Tuning a nanobody against a Deinococcus DUF4115 protein

The target, a DUF4115 domain-containing protein from Deinococcus (possibly just one domain): MTIRFAGQSWVRVTDREGQVLYEGVPPVGSVVKYPPGVSVRAGNAGAVQVRVGGGPEQAMGGAGQVVTRQY

The starting nanobody, numbered sequentially rather than by an antibody scheme: QVQLVESVGGLVQPGDSLRLSCAASGPEFLQGNMAWFRQVPGKEREFVSHINSLGIEMYADSVEGRFTISRDSAKRTVYLQMNTLAPEDTAAYYCAAGSQGGIFLTPERDFSSWGQGTLVTVSS

This is the structural model for those sequences.
Amino acid sequence: MTIRFAGQSWVRVTDREGQVLYEGVPPVGSVVKYPPGVSVRAGNAGAVQVRVGGGPEQAMGGAGQVVTRQY
Amino acid sequence: QVQLVESVGGLVQPGDSLRLSCAASGPEFLQGNMAWFRQVPGKEREFVSHINSLGIEMYADSVEGRFTISRDSAKRTVYLQMNTLAPEDTAAYYCAAGSQGGIFLTPERDFSSWGQGTLVTVSS
């Protein structure tokens, strides 16, 4: 899966065991690849675009919304 | 002390591929963050890609889907596979290593060791 940061957002990404894989504010215009099964919390969910497998890119939520999603 | 040695870059045509390598000596950088930056003359050095100590890959949007970072821990080497090169990819490419483990930020100042840079020219 990939996460593209189209705008500024704090994010926290954790694996199934609770290991933090990333935490902070990634550069706008960056893309990160994660293994499946991560949990993602975003402080500005509309700015965080997620693609799972070969599927479509989708925002985690609305602009400014705080969202946690399990992928 | 850790030393970073980059492969020779090159002159290529648009659409070509090129693979850069960066060999690290010293044990502490096997656990650190490794990154590629690039600098067009007269501009600020910009982030290209990095791979953290957990193997998580990050890319600038401008290179995502075209460039791939990878690491061979046995050879203490990080690679940048650059596909579908375009004239805007012309730059000096720098390998960098961070001394901090765990979660990382991508500001240039978080990387304590740098290669000398290698020129990649994509003809226009």

The site centred on the target's strand residues Leu21, Tyr22 and Gly29 to Tyr34, flanked by loop residues including Gln19, Val20, Pro26 and Pro27. The nanobody initially met it mostly through CDR2, with its Tyr59 and framework Asp61 making backbone hydrogen bonds to the target's Val31 and Gly29. Every structure and outcome here is a model's prediction, untested by experiment. Each design was compared with the parent sequence, the best one up to that point.

The first design was I103R+F104L, in CDR3. The binder's Ile103 had rested on the target's Val20, while Phe104 had no stable contact. Predicted binding was essentially unchanged, and the parent stayed. Arg103 only grazed the target's Glu23, while Leu104 reached its Tyr22 and Val32, so gains and losses may have cancelled.

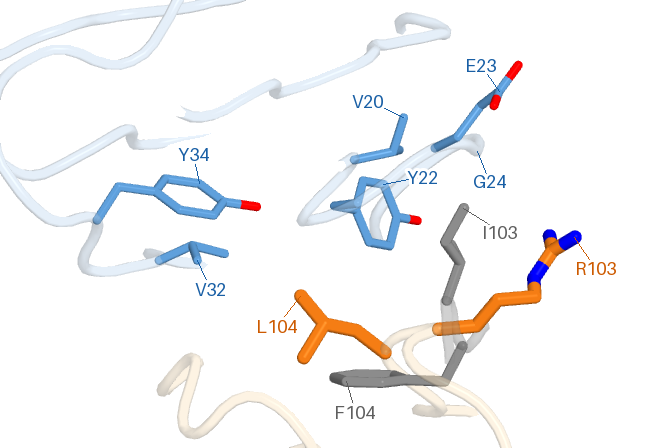
I103R+F104L near the target's Val20, Tyr22 and Val32, with old side chains gray, new ones orange and target residues blue. These views use one predicted model apiece and draw its polar contacts as dashes; the text goes by what most predictions agree on, which may be fewer bonds.

L54M+I56M changed two CDR2 residues that lay against the target's Leu21, with Ile56 also touching its Tyr34. The modelled interaction got weaker. Both methionines kept those partners, and Met54 added the target's Gln19, so the contacts alone did not explain the loss.

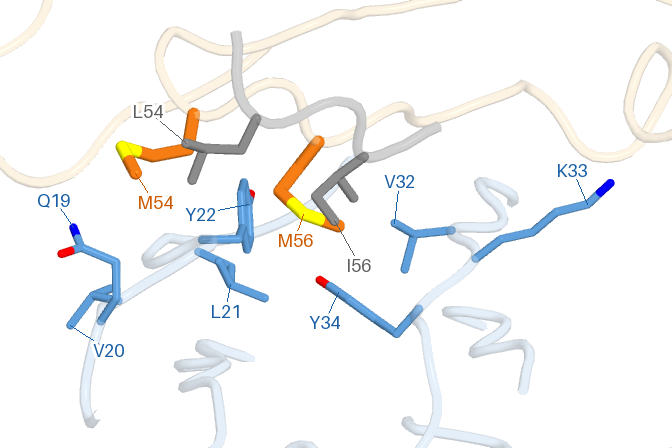
L54M+I56M beside the target's Gln19, Leu21 and Tyr34.

Next came I56M+E57P+F104M+L105E. Beyond Ile56's contacts, the binder's Glu57 had brushed the target's Val31 to Lys33, Leu105 had skimmed its Tyr22 to Val25, and Phe104 had no regular partner. This was a large predicted loss, with no reliable binding geometry. Proline lacks a backbone NH and may have disrupted CDR2, though any of the swaps could have contributed.

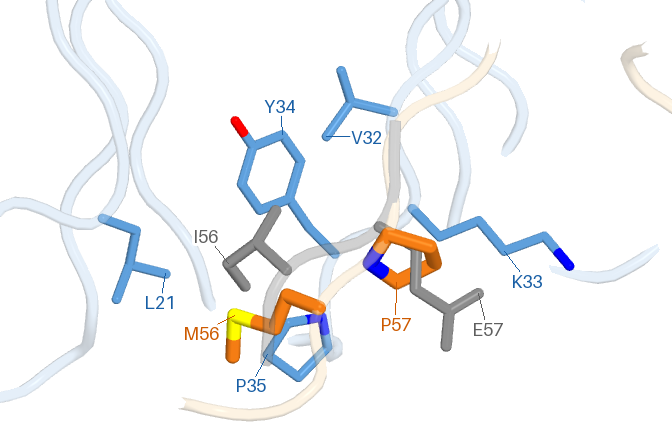
I56M+E57P overlaid on the parent's pose, near the target's Leu21, Lys33 and Tyr34.

G102N+S112D altered two CDR3 residues with no lasting hold on the target. Predicted binding stayed about level, and the parent was kept. Neither new side chain engaged. Elsewhere, the binder's Glu57 gained a salt bridge to the target's Lys33, while its Asn52 lost a hydrogen bond to the backbone of the target's Leu21.

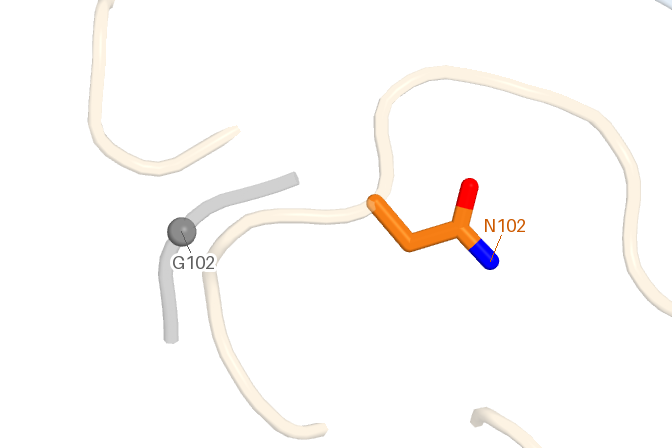
G102N, with the parent overlaid on the new pose and no target residue close enough to draw.

In I56V+F104Y, the swaps fell on Ile56, which spanned the target's Leu21 and Tyr34, and the unengaged Phe104. The result was a poorer predicted binder. The shorter Val56 kept Tyr34 but lost Leu21, a possible cost, while Tyr104 settled on the target's Gly24 and Val25.

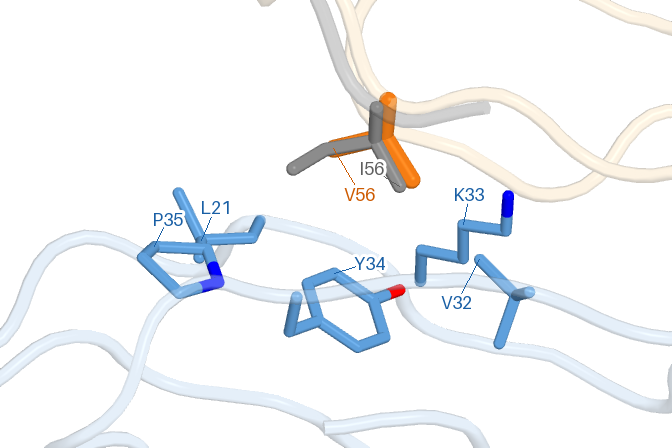
I56V near the target's Leu21 and Tyr34.

I56L+L105N replaced the same isoleucine along with Leu105, which lightly touched the target's Tyr22 to Val25. Predicted binding was much weaker, and the model could not place the nanobody with confidence. Leucine's different branching or the polarity of Asn105 may have been responsible.

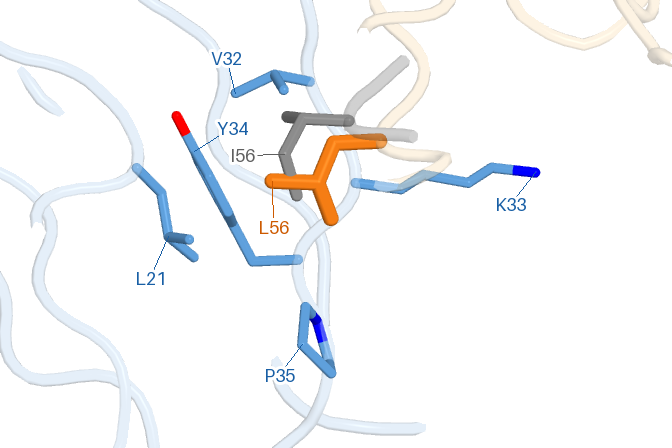
I56L beside the target's Leu21, Val32 and Tyr34.

E28G+M58V+G102R+I103E touched all three CDRs. The binder's Met58 had covered the target's Tyr22, Pro26, Ser30 and Val32, and Ile103 its Val20; Glu28 and Gly102 had no steady partners. The modelled interaction got stronger, and this became the parent sequence.

The pose shifted. Val58 touched only the target's Val32, Arg102 met its Gln19, and Gly28 and Glu103 stayed unengaged. The binder's Asn52 and Leu54 lost their hold on the target's Leu21, but Phe104 now lay against the target's Phe5, Tyr22, Pro26 and Val32. Shortening residue 58 plausibly made room for that ring, although no swap was tested alone.

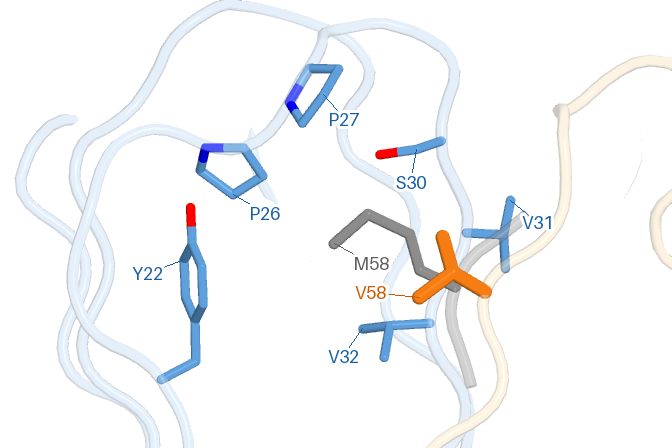
M58V among the target's Tyr22, Pro26, Ser30 and Val32.

I56Y+Y59L+R102M followed. The binder's Ile56 had been touching the target's Tyr34, Tyr59 its Val31 backbone and Lys33, and Arg102 its Gln19. Predicted binding fell sharply, leaving no trustworthy pose. A tyrosine may have been too bulky at 56, but the other swaps also altered contacting residues.

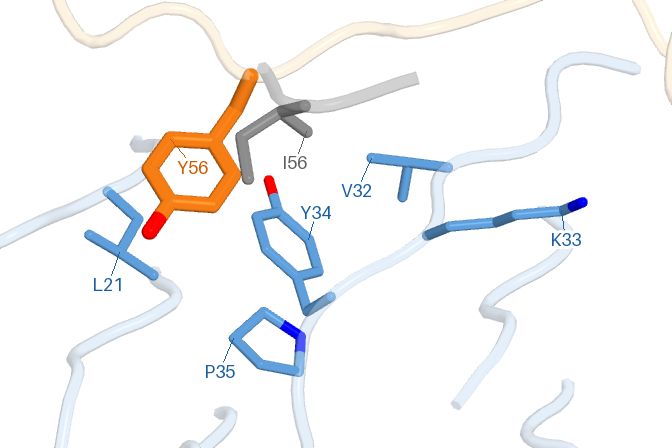
I56Y near the target's Leu21, Lys33 and Tyr34.

E57P+V58F+R102G+F104Y replaced Glu57, which held the target's Lys33 by a backbone hydrogen bond and a salt bridge. It also changed Val58 on the target's Val32, Arg102 on its Gln19 and Phe104 in the hydrophobic patch around its Tyr22. This was a far poorer predicted binder, with no dependable placement. Proline probably disturbed the backbone pairing, and rings at both 58 and 104 may have competed for space.

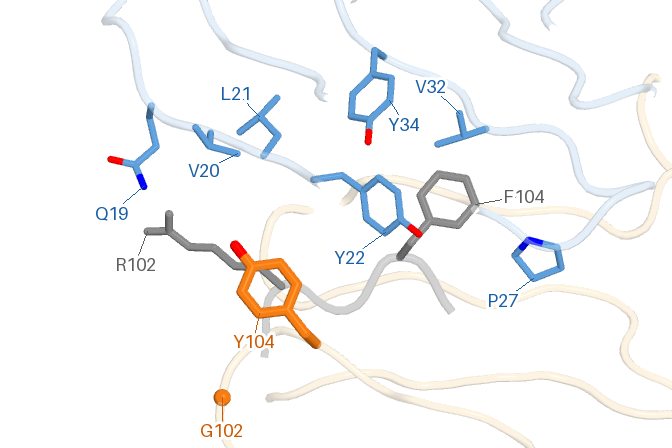
R102G+F104Y overlaid on the parent's pose, near the target's Gln19, Tyr22 and Val32.

V58I+Y59V changed the binder's neighbouring contacts with the target's Val32 and with its Val31 and Lys33. The outcome was a predicted loss. Ile58 reached the target's Tyr22 and Val59 kept the backbone bond, but the pose moved. Although CDR2 regained the target's Leu21, Glu57 lost its backbone bond to Lys33, and Phe104 left the target's Phe5 and Val32. The larger residue 58 may have crowded the ring.

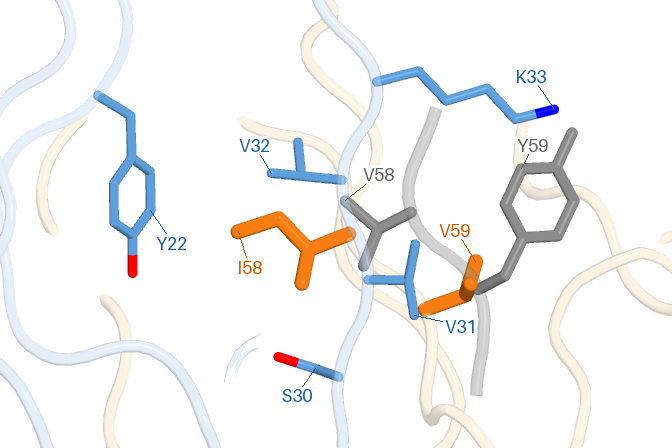
V58I+Y59V beside the target's Tyr22, Val31, Val32 and Lys33.

E57D+V58T+Y59F+R102N made modest changes to the CDR2 stretch that ran along the target's Val31 to Lys33, and replaced the arginine on its Gln19. The modelled interaction got much weaker, and no convincing complex emerged. A shorter acid at 57 and a polar group against Val32 were both plausible causes.

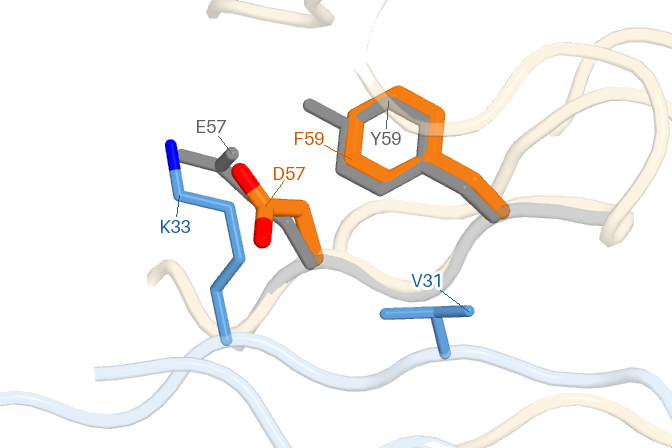
E57D+Y59F overlaid on the parent's pose, with the target's Val31 and Lys33.

In L54V+I56F+E57Q+F104W, the outgoing Leu54 had grazed the target's Leu21, Ile56 had touched its Tyr34, Glu57 had paired with its Lys33, and Phe104 had occupied its hydrophobic patch. A large predicted loss followed, with the pose unresolved. Glutamine could not form a salt bridge, and the bigger rings may not have fitted.

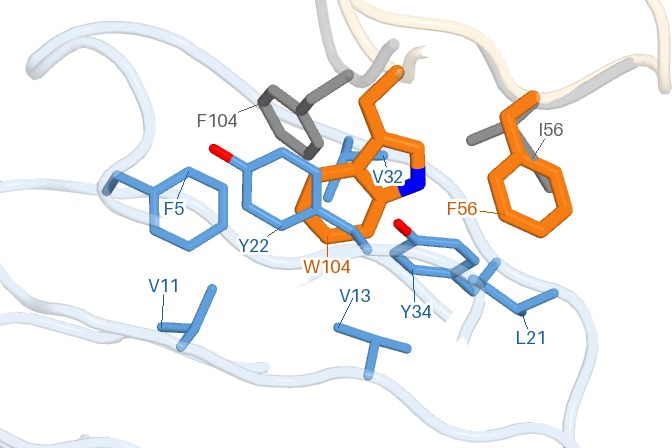
I56F+F104W overlaid on the parent's pose, near the target's Phe5, Tyr22, Val32 and Tyr34.

Q100K+P107R+S112V changed CDR3 residues that had no consistent target contact. Predicted binding was stronger, and the design became the parent sequence. The new side chains stayed off the target too, but the binder's Leu54 settled onto the target's Leu21 and Thr106 onto its Pro27. The effect may have been indirect, through loop shape.

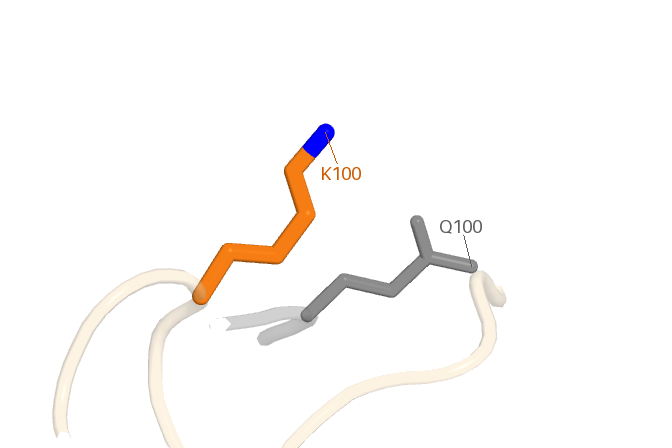
Q100K, with no target residue near enough to draw.

Y59M+F104V+T106F replaced Tyr59 beside the target's Val31 and Lys33, Thr106 on its Pro27, and Phe104, which touched its Phe5, Tyr22, Pro26, Pro27 and Val32. The modelled interaction weakened greatly. Met59 kept the backbone bond but lost Lys33, and Val104 hardly reached Tyr22. Phe106 covered the target's Pro26, Pro27 and Ser30, apparently too little to make up for the vacated patch.

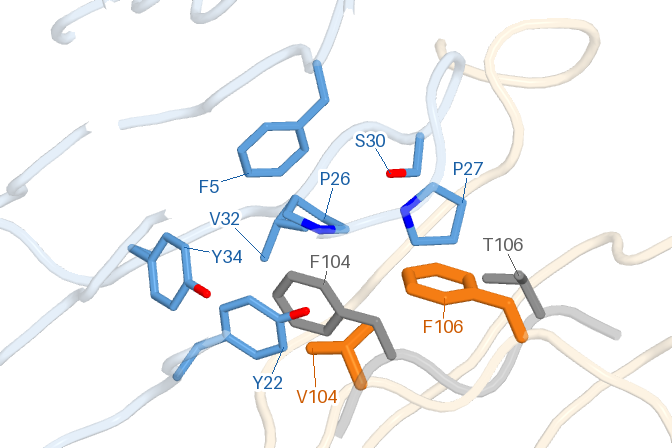
F104V+T106F near the target's Phe5, Tyr22, Pro26, Pro27 and Val32.

L54I+V58P+F104A altered the residues on the target's Leu21, Val32 and hydrophobic patch, respectively. It was a much poorer predicted binder, for which no pose could be trusted. Alanine was probably too small for the patch, and proline may have distorted the stretch of CDR2 paired with the target strand.

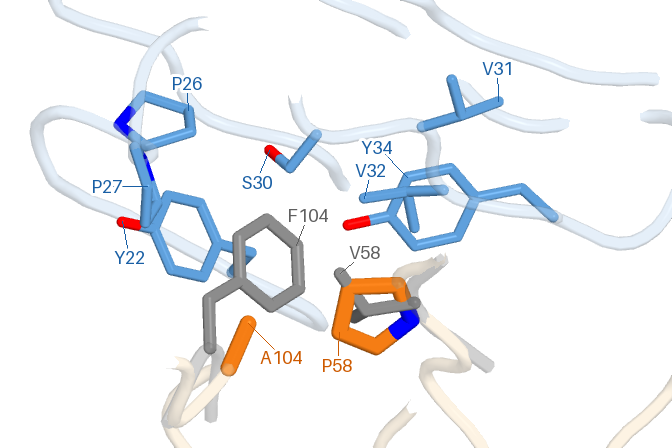
V58P+F104A overlaid on the parent's pose, near the target's Tyr22, Pro26 and Val32.

Q31R+N33T lay in the binder's CDR1, where neither old residue had a stable target contact. It brought a predicted gain and was adopted as the parent sequence. Neither replacement engaged the target, so the contacts offered no explanation.

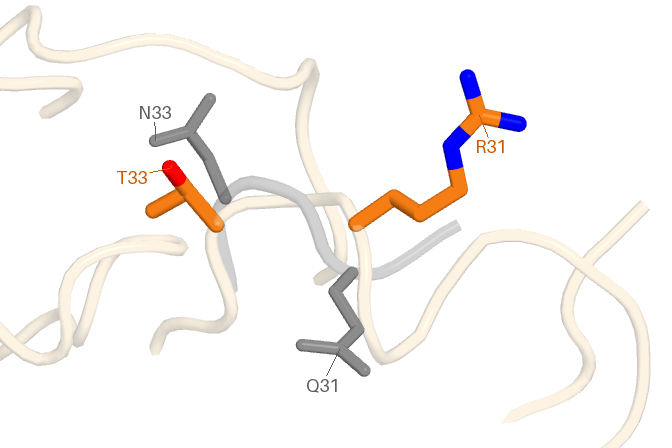
Q31R+N33T, with no target residue within drawing distance.

I56V+R102K+E103V changed Ile56 on the target's Tyr34 and Glu103 at the edge of its Tyr22. It also replaced Arg102, which by now lay along the target's Gln19 and Leu21 and hydrogen-bonded to its Val20 backbone. Predicted binding was far weaker. The valines touched Tyr34 and Tyr22, but Lys102 found no steady partner, and the binder's Glu57 salt bridge and Tyr59 packing with the target's Lys33 disappeared. Lysine perhaps could not replace arginine's flat, hydrogen-bonding tip.

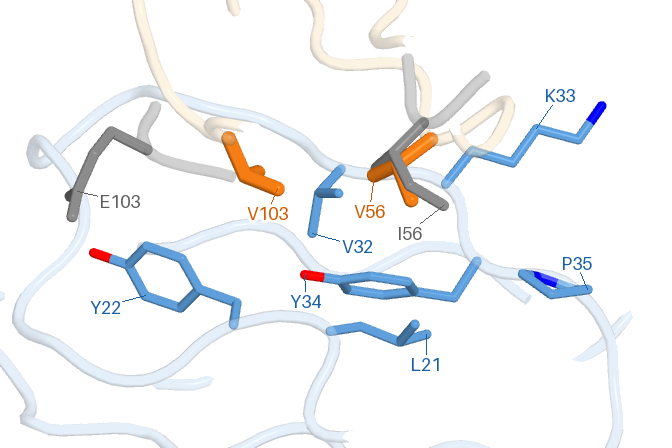
I56V+E103V near the target's Leu21, Tyr22 and Tyr34.

S99R+F104Y paired a swap at the unengaged Ser99 with one at Phe104, still seated among the target's Phe5, Tyr22, Pro26, Pro27 and Val32. The modelled interaction got stronger, and both swaps were kept. Arg99 made no stable contact. Tyr104 packed against the target's Tyr22, Pro27, Val32 and Tyr34, and hydrogen-bonded to Tyr34. That bond may explain the gain, though Arg99 could have contributed. The earlier losing designs with F104Y had methionine or phenylalanine at 58, so the tyrosine may have needed the room left by valine.

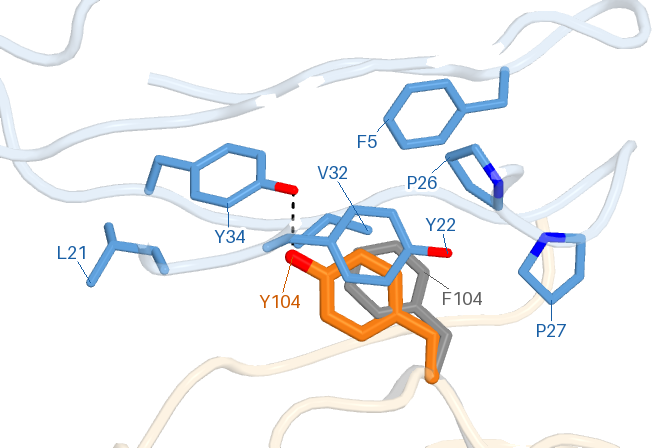
F104Y among the target's Tyr22, Pro27, Val32 and Tyr34.

That design was the best overall, a far better predicted binder than the start, with a confidently modelled interface. It carried E28G+Q31R+N33T+M58V+S99R+Q100K+G102R+I103E+F104Y+P107R+S112V.

The final sequence: QVQLVESVGGLVQPGDSLRLSCAASGPGFLRGTMAWFRQVPGKEREFVSHINSLGIEVYADSVEGRFTISRDSAKRTVYLQMNTLAPEDTAAYYCAAGRKGREYLTRERDFVSWGQGTLVTVSS

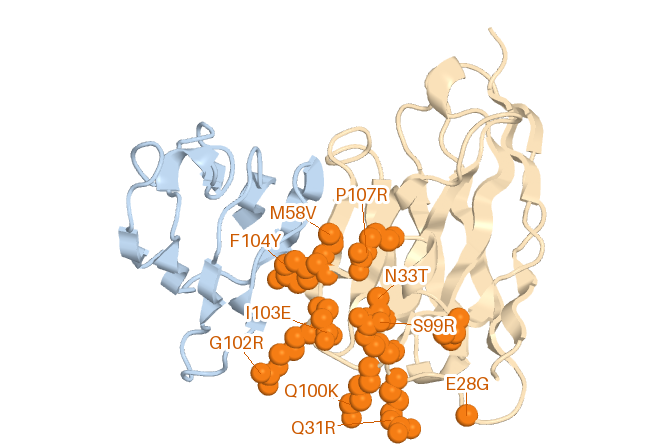
The final complex, with the target pale blue, the binder pale orange and side chains that differ from the start as orange spheres.

For this target, the predictions favored backbone pairing along an exposed strand, with the binder's Glu57, Tyr59 and Asp61 bonding to the target's Lys33, Val31 and Gly29. Around that pairing, they favored aliphatic side chains: Leu54 on the target's Leu21, Ile56 on its Tyr34 and a compact Val58 on its Val32. From CDR3, they favored a single aromatic ring at 104 in the patch around the target's Tyr22 and Val32, with tyrosine able to bond to Tyr34. Arg102 at the target's Val20 backbone and Thr106 on its Pro27 held the edges.

The predictions disfavored designs with proline at 57 or 58, any tested replacement of Ile56, Glu57 or Tyr59, or a polar residue at 105. Once the pose had shifted, they also disfavored larger residues at 58, small residues or tryptophan at 104, and losing Arg102. Since swaps always came in groups, these preferences are inferences about individual positions.